Designing a nanobody against a molybdopterin synthase sulfur carrier subunit

The target is the molybdopterin synthase sulfur carrier subunit from Pseudomonadota: MDTAVKENAQQSGITVRVRFIGDLPAITGQRTRTVNLPKGATVASLFESLTQTYGKDFSLRLFSRPGKLHHTIFIFVDGEDYNERDGLAAKLGESSEVELLMLPVICGG

The starting binder is a nanobody, numbered sequentially along its chain: EVQLVESGGGLVQAGESLRLSCAASGSTDGISMMGWYRQPPGKQREGVAAIYGDIFTNYAESVKGRFAISKANAKNTVYLQMNSLRPEDTAVYYCKVRIGITPYWGQGTQVTVSS

All structures here, and all verdicts on whether binding rises, falls or holds, are computed rather than measured.

Problem: In the binder's third binding loop, CDR3, Arg98 rests against the target's Phe74. Is arginine 98 to lysine predicted to raise affinity?

Solution: No, predicted affinity is about the same, and the substitution is set aside. Lysine keeps the positive charge but only grazes Phe74, which suggests that arginine's closer contact with the ring is dispensable.

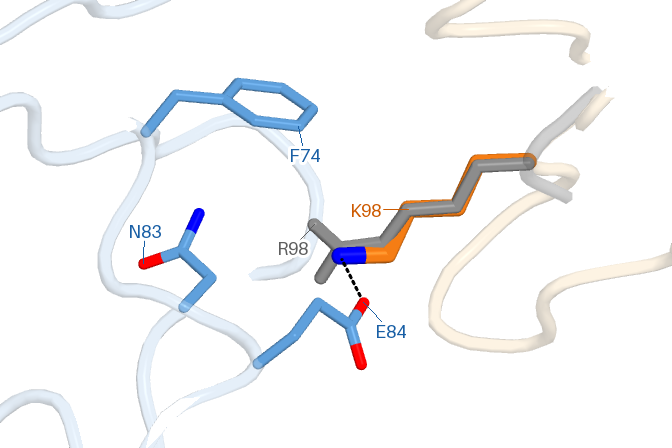
Arginine 98 to lysine beside the target's Phe74, Asn83 and Glu84, with the old side chain gray, the new one orange and target residues blue. The close-ups each come from a single predicted structure, whose polar contacts are dashed; the description keeps to bonds found in a majority of the models.

Problem: The binder's Ser32, in CDR1, touches the target's Phe74. Its Tyr52, in CDR2, lies against Phe74, Phe76 and Leu101 and hydrogen-bonds to Asp81. Could serine 32 to glutamine, with tyrosine 52 to phenylalanine, boost modelled binding?

Solution: No, binding likely stays level, and neither is kept. Gln32 trades Phe74 for a hydrogen bond to the target's His71 and contact with Leu103. Phe52 keeps the hydrophobic contacts but has no hydroxyl for Asp81. Either both changes matter little or a gain offsets a loss.

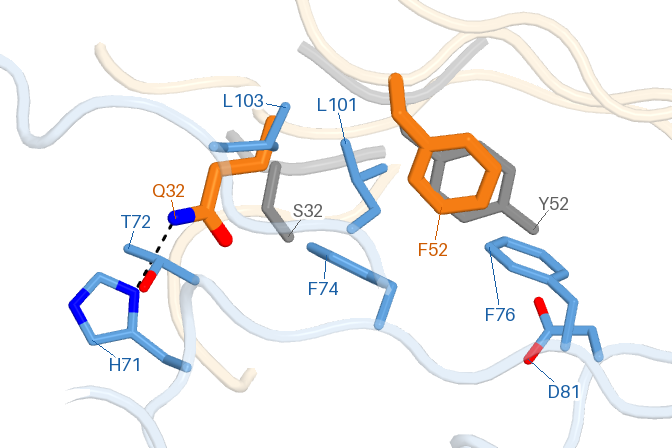
Serine 32 to glutamine and tyrosine 52 to phenylalanine, with the target's His71, Phe74, Phe76, Asp81, Leu101 and Leu103.

Problem: The binder's Arg98 still lies against the target's Phe74. Would arginine 98 to tyrosine hurt how the binder sticks in the model?

Solution: Yes, it is predicted to hurt badly, and arginine stays. The variant has no reliable placement on the target. Since lysine is tolerated, the site may need a flexible, positively charged chain, which a rigid, neutral ring cannot supply.

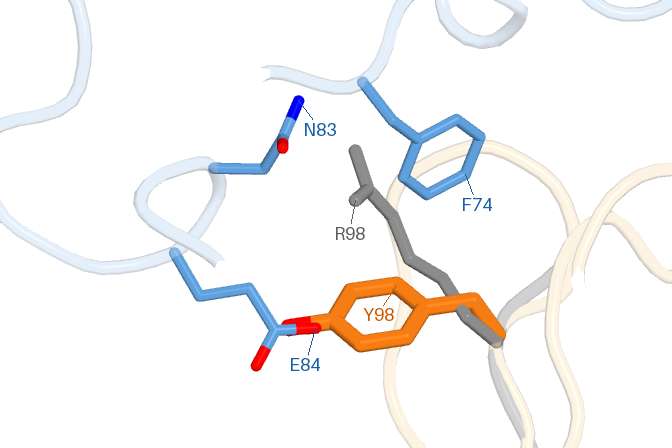
Arginine 98 to tyrosine, overlaid on the earlier design's pose, near the target's Phe74, Asn83 and Glu84.

Problem: In CDR2, the binder's Phe56 covers Ile21, Phe76 and Leu101, a hydrophobic patch on the target's strands. What is the expected outcome of phenylalanine 56 to proline?

Solution: Binding is likely far weaker than for the best design so far, so proline is dropped. No dependable binding arrangement emerges. Proline removes the broad aromatic face and restricts the backbone, and either effect could be responsible.

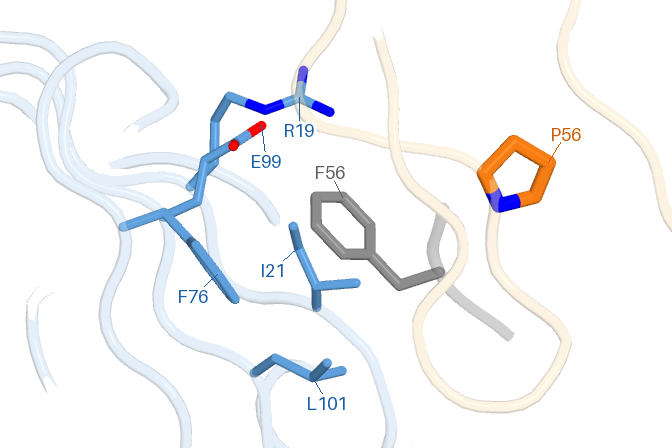
Phenylalanine 56 to proline, with the target's Ile21, Phe76 and Leu101.

Problem: The binder's Tyr52 touches the target's Phe74, Phe76 and Leu101 while hydrogen-bonding to Asp81. Does tyrosine 52 to histidine improve predicted affinity?

Solution: No, predicted affinity falls sharply, and tyrosine stays. The model cannot settle on a complex. Phenylalanine passes here in the paired substitution, so histidine's smaller, more polar ring is probably a poor match for the hydrophobic surface.

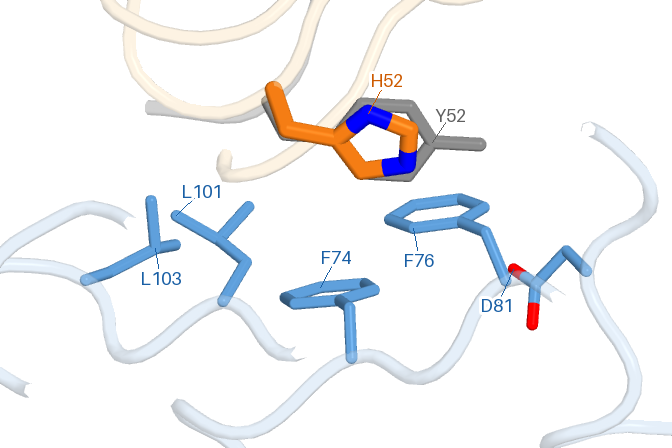
Tyrosine 52 to histidine, with the target's Phe74, Phe76, Asp81 and Leu101.

Problem: The binder's Met33, in CDR1, touches the target's Phe74, and its Phe56 covers Ile21, Phe76 and Leu101. Could methionine 33 to phenylalanine, with phenylalanine 56 to valine, strengthen modelled binding?

Solution: No, the pair likely weakens it greatly and is discarded. With the binder's placement uncertain, there are no new contacts to interpret. A ring at 33 might crowd its surroundings, or valine might leave a gap, but this round cannot separate the two.

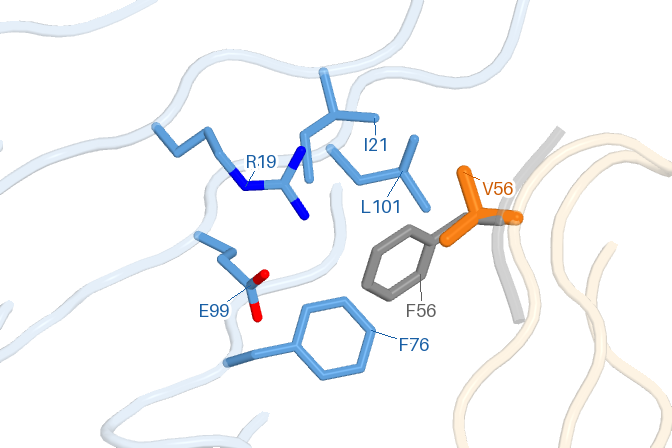
Phenylalanine 56 to valine, overlaid on the earlier design's pose, near the target's Ile21, Phe76 and Leu101.

Problem: The binder's Ile101, in CDR3, leans on His71 in a loop of the target. Would isoleucine 101 to threonine be expected to hurt binding?

Solution: No, it likely has no real effect, and isoleucine is retained. Threonine still touches His71. The contact apparently accepts a smaller, more polar side chain.

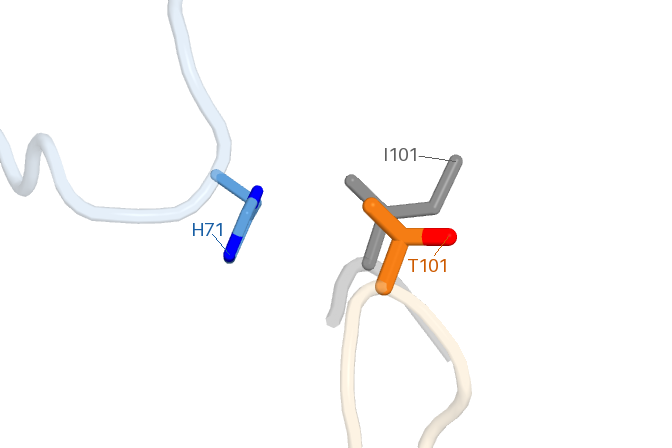
Isoleucine 101 to threonine beside the target's His71.

Problem: The binder's Phe56 lies over the target's Ile21, Phe76 and Leu101. What outcome is expected from phenylalanine 56 to valine alone?

Solution: Binding is likely much impaired, and valine is rejected. Again no trustworthy complex appears. Valine is hydrophobic but probably too short to cover the patch. It is enough to account for the earlier pair's loss, leaving the effect of phenylalanine at 33 unknown.

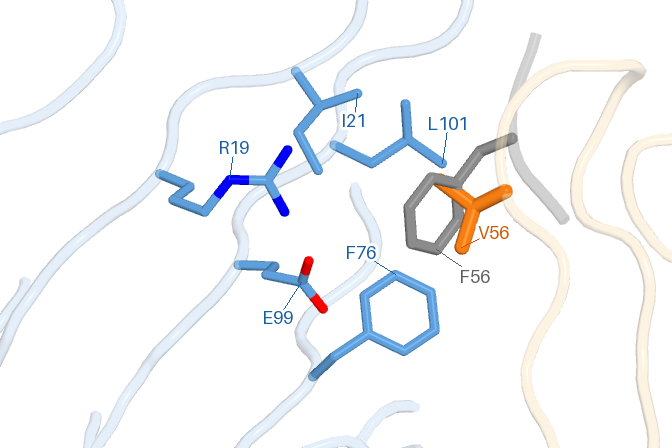
Phenylalanine 56 to valine, with the target's Ile21, Phe76 and Leu101.

Problem: In CDR3, the binder's Arg98 contacts the target's Phe74, while its Pro103 only brushes Glu84. Do arginine 98 to lysine and proline 103 to tyrosine together raise predicted affinity?

Solution: Yes, predicted affinity improves, and both enter the best design so far. Lys98 now rests on Phe74 and hydrogen-bonds to the backbone of the target's His71, while Tyr103 lies against Glu84. Lysine alone makes little difference, so the gain presumably comes from tyrosine's larger surface or from the two working together. Replacing proline may also let the loop settle differently.

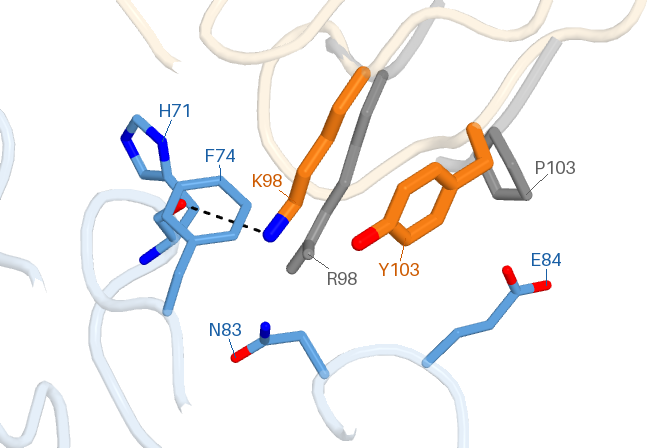
Arginine 98 to lysine and proline 103 to tyrosine, with the target's His71, Phe74 and Glu84.

Problem: In this updated binder, Phe56 still meets the target's Ile21, Phe76 and Leu101. Could phenylalanine 56 to leucine boost computed binding?

Solution: No, it likely reduces binding severely, and phenylalanine stays. The model finds no convincing fit. Leucine is larger than valine yet also falls short, suggesting that the patch needs the breadth and flatness of an aromatic ring.

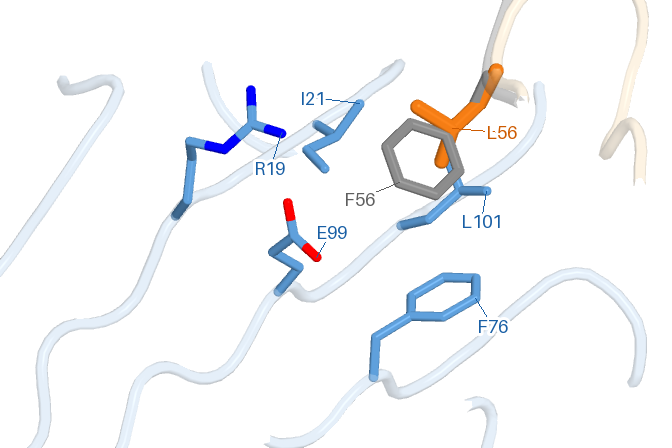
Phenylalanine 56 to leucine, overlaid on the earlier design's pose, near the target's Ile21, Phe76 and Leu101.

Problem: The binder's small Ser32 sits against the target's Phe74. Would serine 32 to arginine hurt modelled binding?

Solution: Yes, it is predicted to hurt, so arginine is not kept. Arg32 touches and hydrogen-bonds to the target's His71 but leaves Phe74. The new bond may not repay the cost of placing a long, charged chain beside a largely hydrophobic surface.

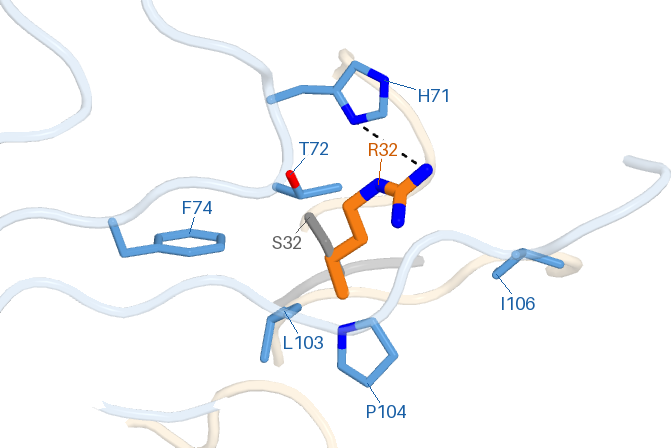
Serine 32 to arginine, with the target's His71, Phe74 and Leu103.

Problem: The binder again has Ser32 against the target's Phe74. How is serine 32 to leucine expected to compare with the best design so far?

Solution: Binding is likely improved, and leucine is carried forward. Leu32 reaches the target's His71, Phe74 and Leu103 together, plausibly filling nonpolar space that serine leaves open. Elsewhere, the binder's Phe56 gains contact with the target's Glu99, and its Ile101 regains contact with His71, so a small shift in fit may contribute.

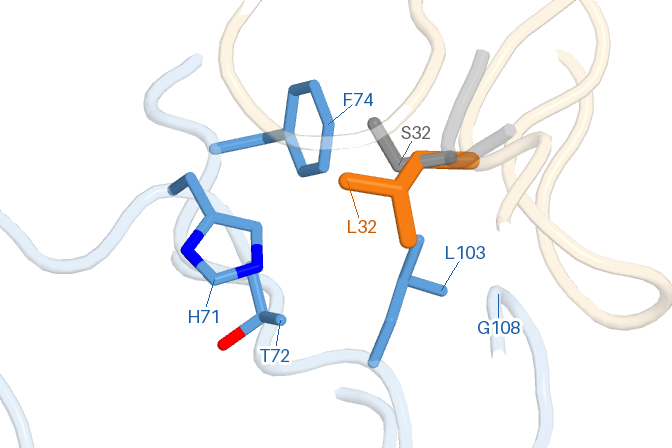
Serine 32 to leucine, with the target's His71, Phe74 and Leu103.

Problem: The binder's Leu32 touches the target's His71, Phe74 and Leu103, and its Ile55, in CDR2, touches Leu101 and Leu103. Is leucine 32 to isoleucine, with isoleucine 55 to leucine, a predicted gain in affinity?

Solution: No, the pair lowers predicted affinity and is dropped. Ile32 loses the target's Leu103, and Leu55 loses Leu101. These side chains are the same size but branch at different points, so shape seems to matter, though neither substitution can be blamed alone.

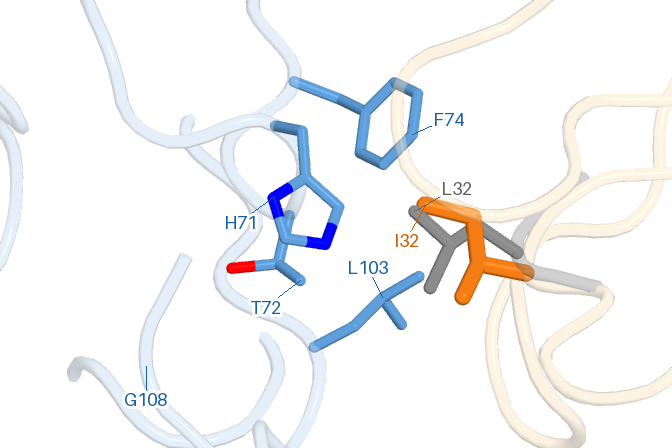
Leucine 32 to isoleucine, with the target's His71, Phe74 and Leu103.

Problem: The binder's Phe56 now contacts the target's Ile21, Phe76, Glu99 and Leu101. Could phenylalanine 56 to tyrosine strengthen modelled binding?

Solution: Yes, it likely boosts binding, and tyrosine joins the best design so far. Tyr56 keeps those contacts and adds a hydrogen bond to Glu99. It preserves the ring that proline, valine and leucine lack, and the gain probably comes from a hydroxyl meeting an acid at the patch's edge.

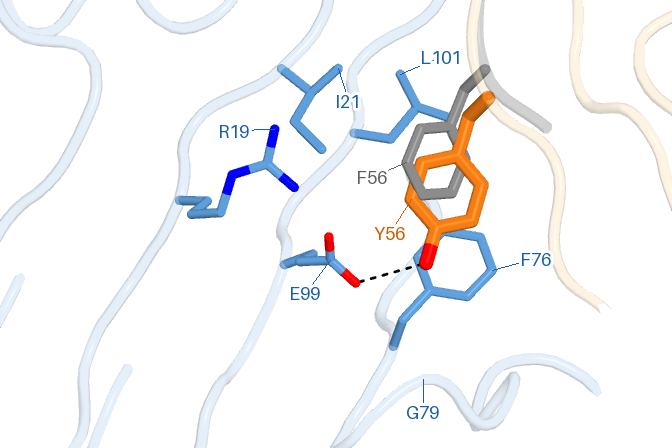
Phenylalanine 56 to tyrosine, with the target's Ile21, Phe76, Glu99 and Leu101.

Problem: The binder's Gly100, in CDR3, makes only glancing contact with the target's His71. Would glycine 100 to phenylalanine be predicted to hurt binding?

Solution: No, there is likely no real effect, and glycine remains. The new ring settles against His71, but the contacts do not explain why this brings no benefit.

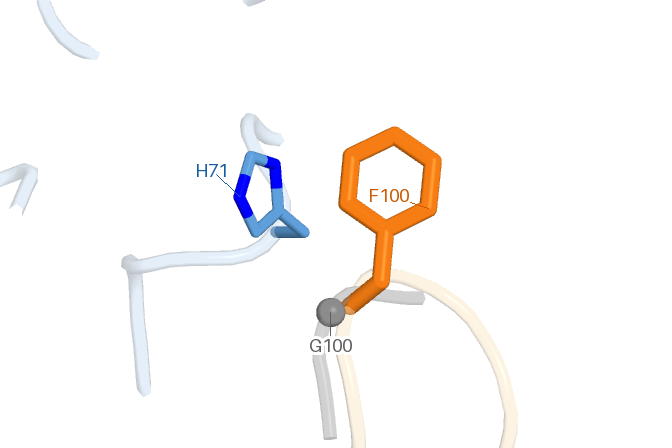
Glycine 100 to phenylalanine beside the target's His71.

Problem: The binder's Asn58, in CDR2, hydrogen-bonds to the backbone of the target's Gly79, and its Ile101 touches His71. What is the expected outcome of asparagine 58 to arginine with isoleucine 101 to tyrosine?

Solution: Binding is likely comparable to the best design so far, and neither is adopted. Arg58 keeps the backbone bond, touches the target's Phe76 and Gly79, and forms a salt bridge with Glu99. Tyr101 meets the target's Lys68, His70 and His71 and hydrogen-bonds to the His71 backbone. The binder's Lys96 also packs against Glu84, but its Tyr56 no longer packs against Glu99. That loss, or the cost of stripping water from polar groups, may offset the additions.

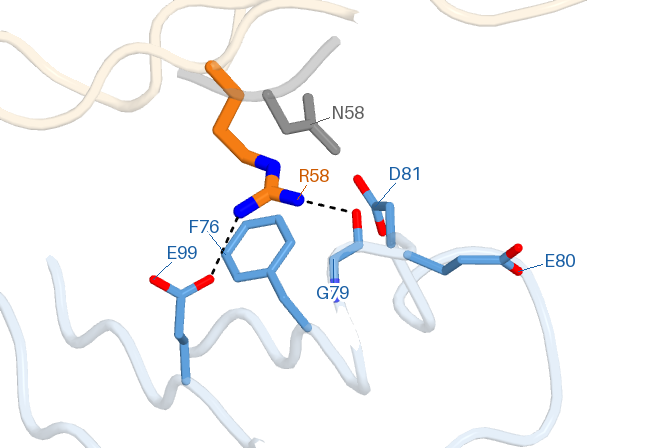
Asparagine 58 to arginine, with the target's Phe76, Gly79 and Glu99.

The best design overall carries serine 32 to leucine, phenylalanine 56 to tyrosine, arginine 98 to lysine and proline 103 to tyrosine. It is predicted to bind far better than the starting nanobody, with moderate confidence in the modelled interface.

Its sequence is: EVQLVESGGGLVQAGESLRLSCAASGSTDGILMMGWYRQPPGKQREGVAAIYGDIYTNYAESVKGRFAISKANAKNTVYLQMNSLRPEDTAVYYCKVKIGITYYWGQGTQVTVSS

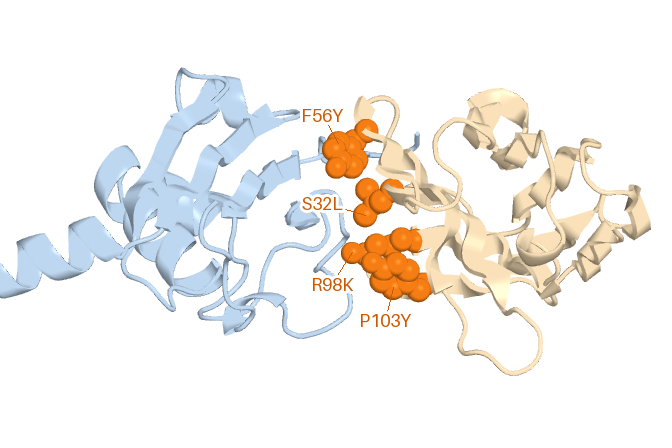
The whole final complex, with the target pale blue, the binder pale orange and the side chains that differ from the start as orange spheres.

Above all, the predictions favor broad aromatic rings at binder positions 52 and 56, covering the target's Ile21, Phe74, Phe76 and Leu101. Tyrosines there also hydrogen-bond to the target's Asp81 and Glu99, with the clearer benefit at 56. Nonpolar side chains border these rings: in the final model the binder's Leu32 meets His71 and Leu103, though no longer Phe74, and its Ile55 meets Leu101 and Leu103.

Around this core, the predictions favor a flexible, positive residue at binder position 98, best as lysine paired with Tyr103. The binder's Lys96 keeps a salt bridge to the target's Glu84 and its Asn58 a hydrogen bond to the Gly79 backbone, although neither is tested alone. Positions 100 and 101 appear tolerant, with no predicted reward for added bulk.

The predictions argue against proline, valine or leucine at binder position 56, histidine at 52, tyrosine at 98, arginine at 32, and the pairing of isoleucine at 32 with leucine at 55. They favor well-shaped cover for the target's hydrophobic strands over simply adding contacts.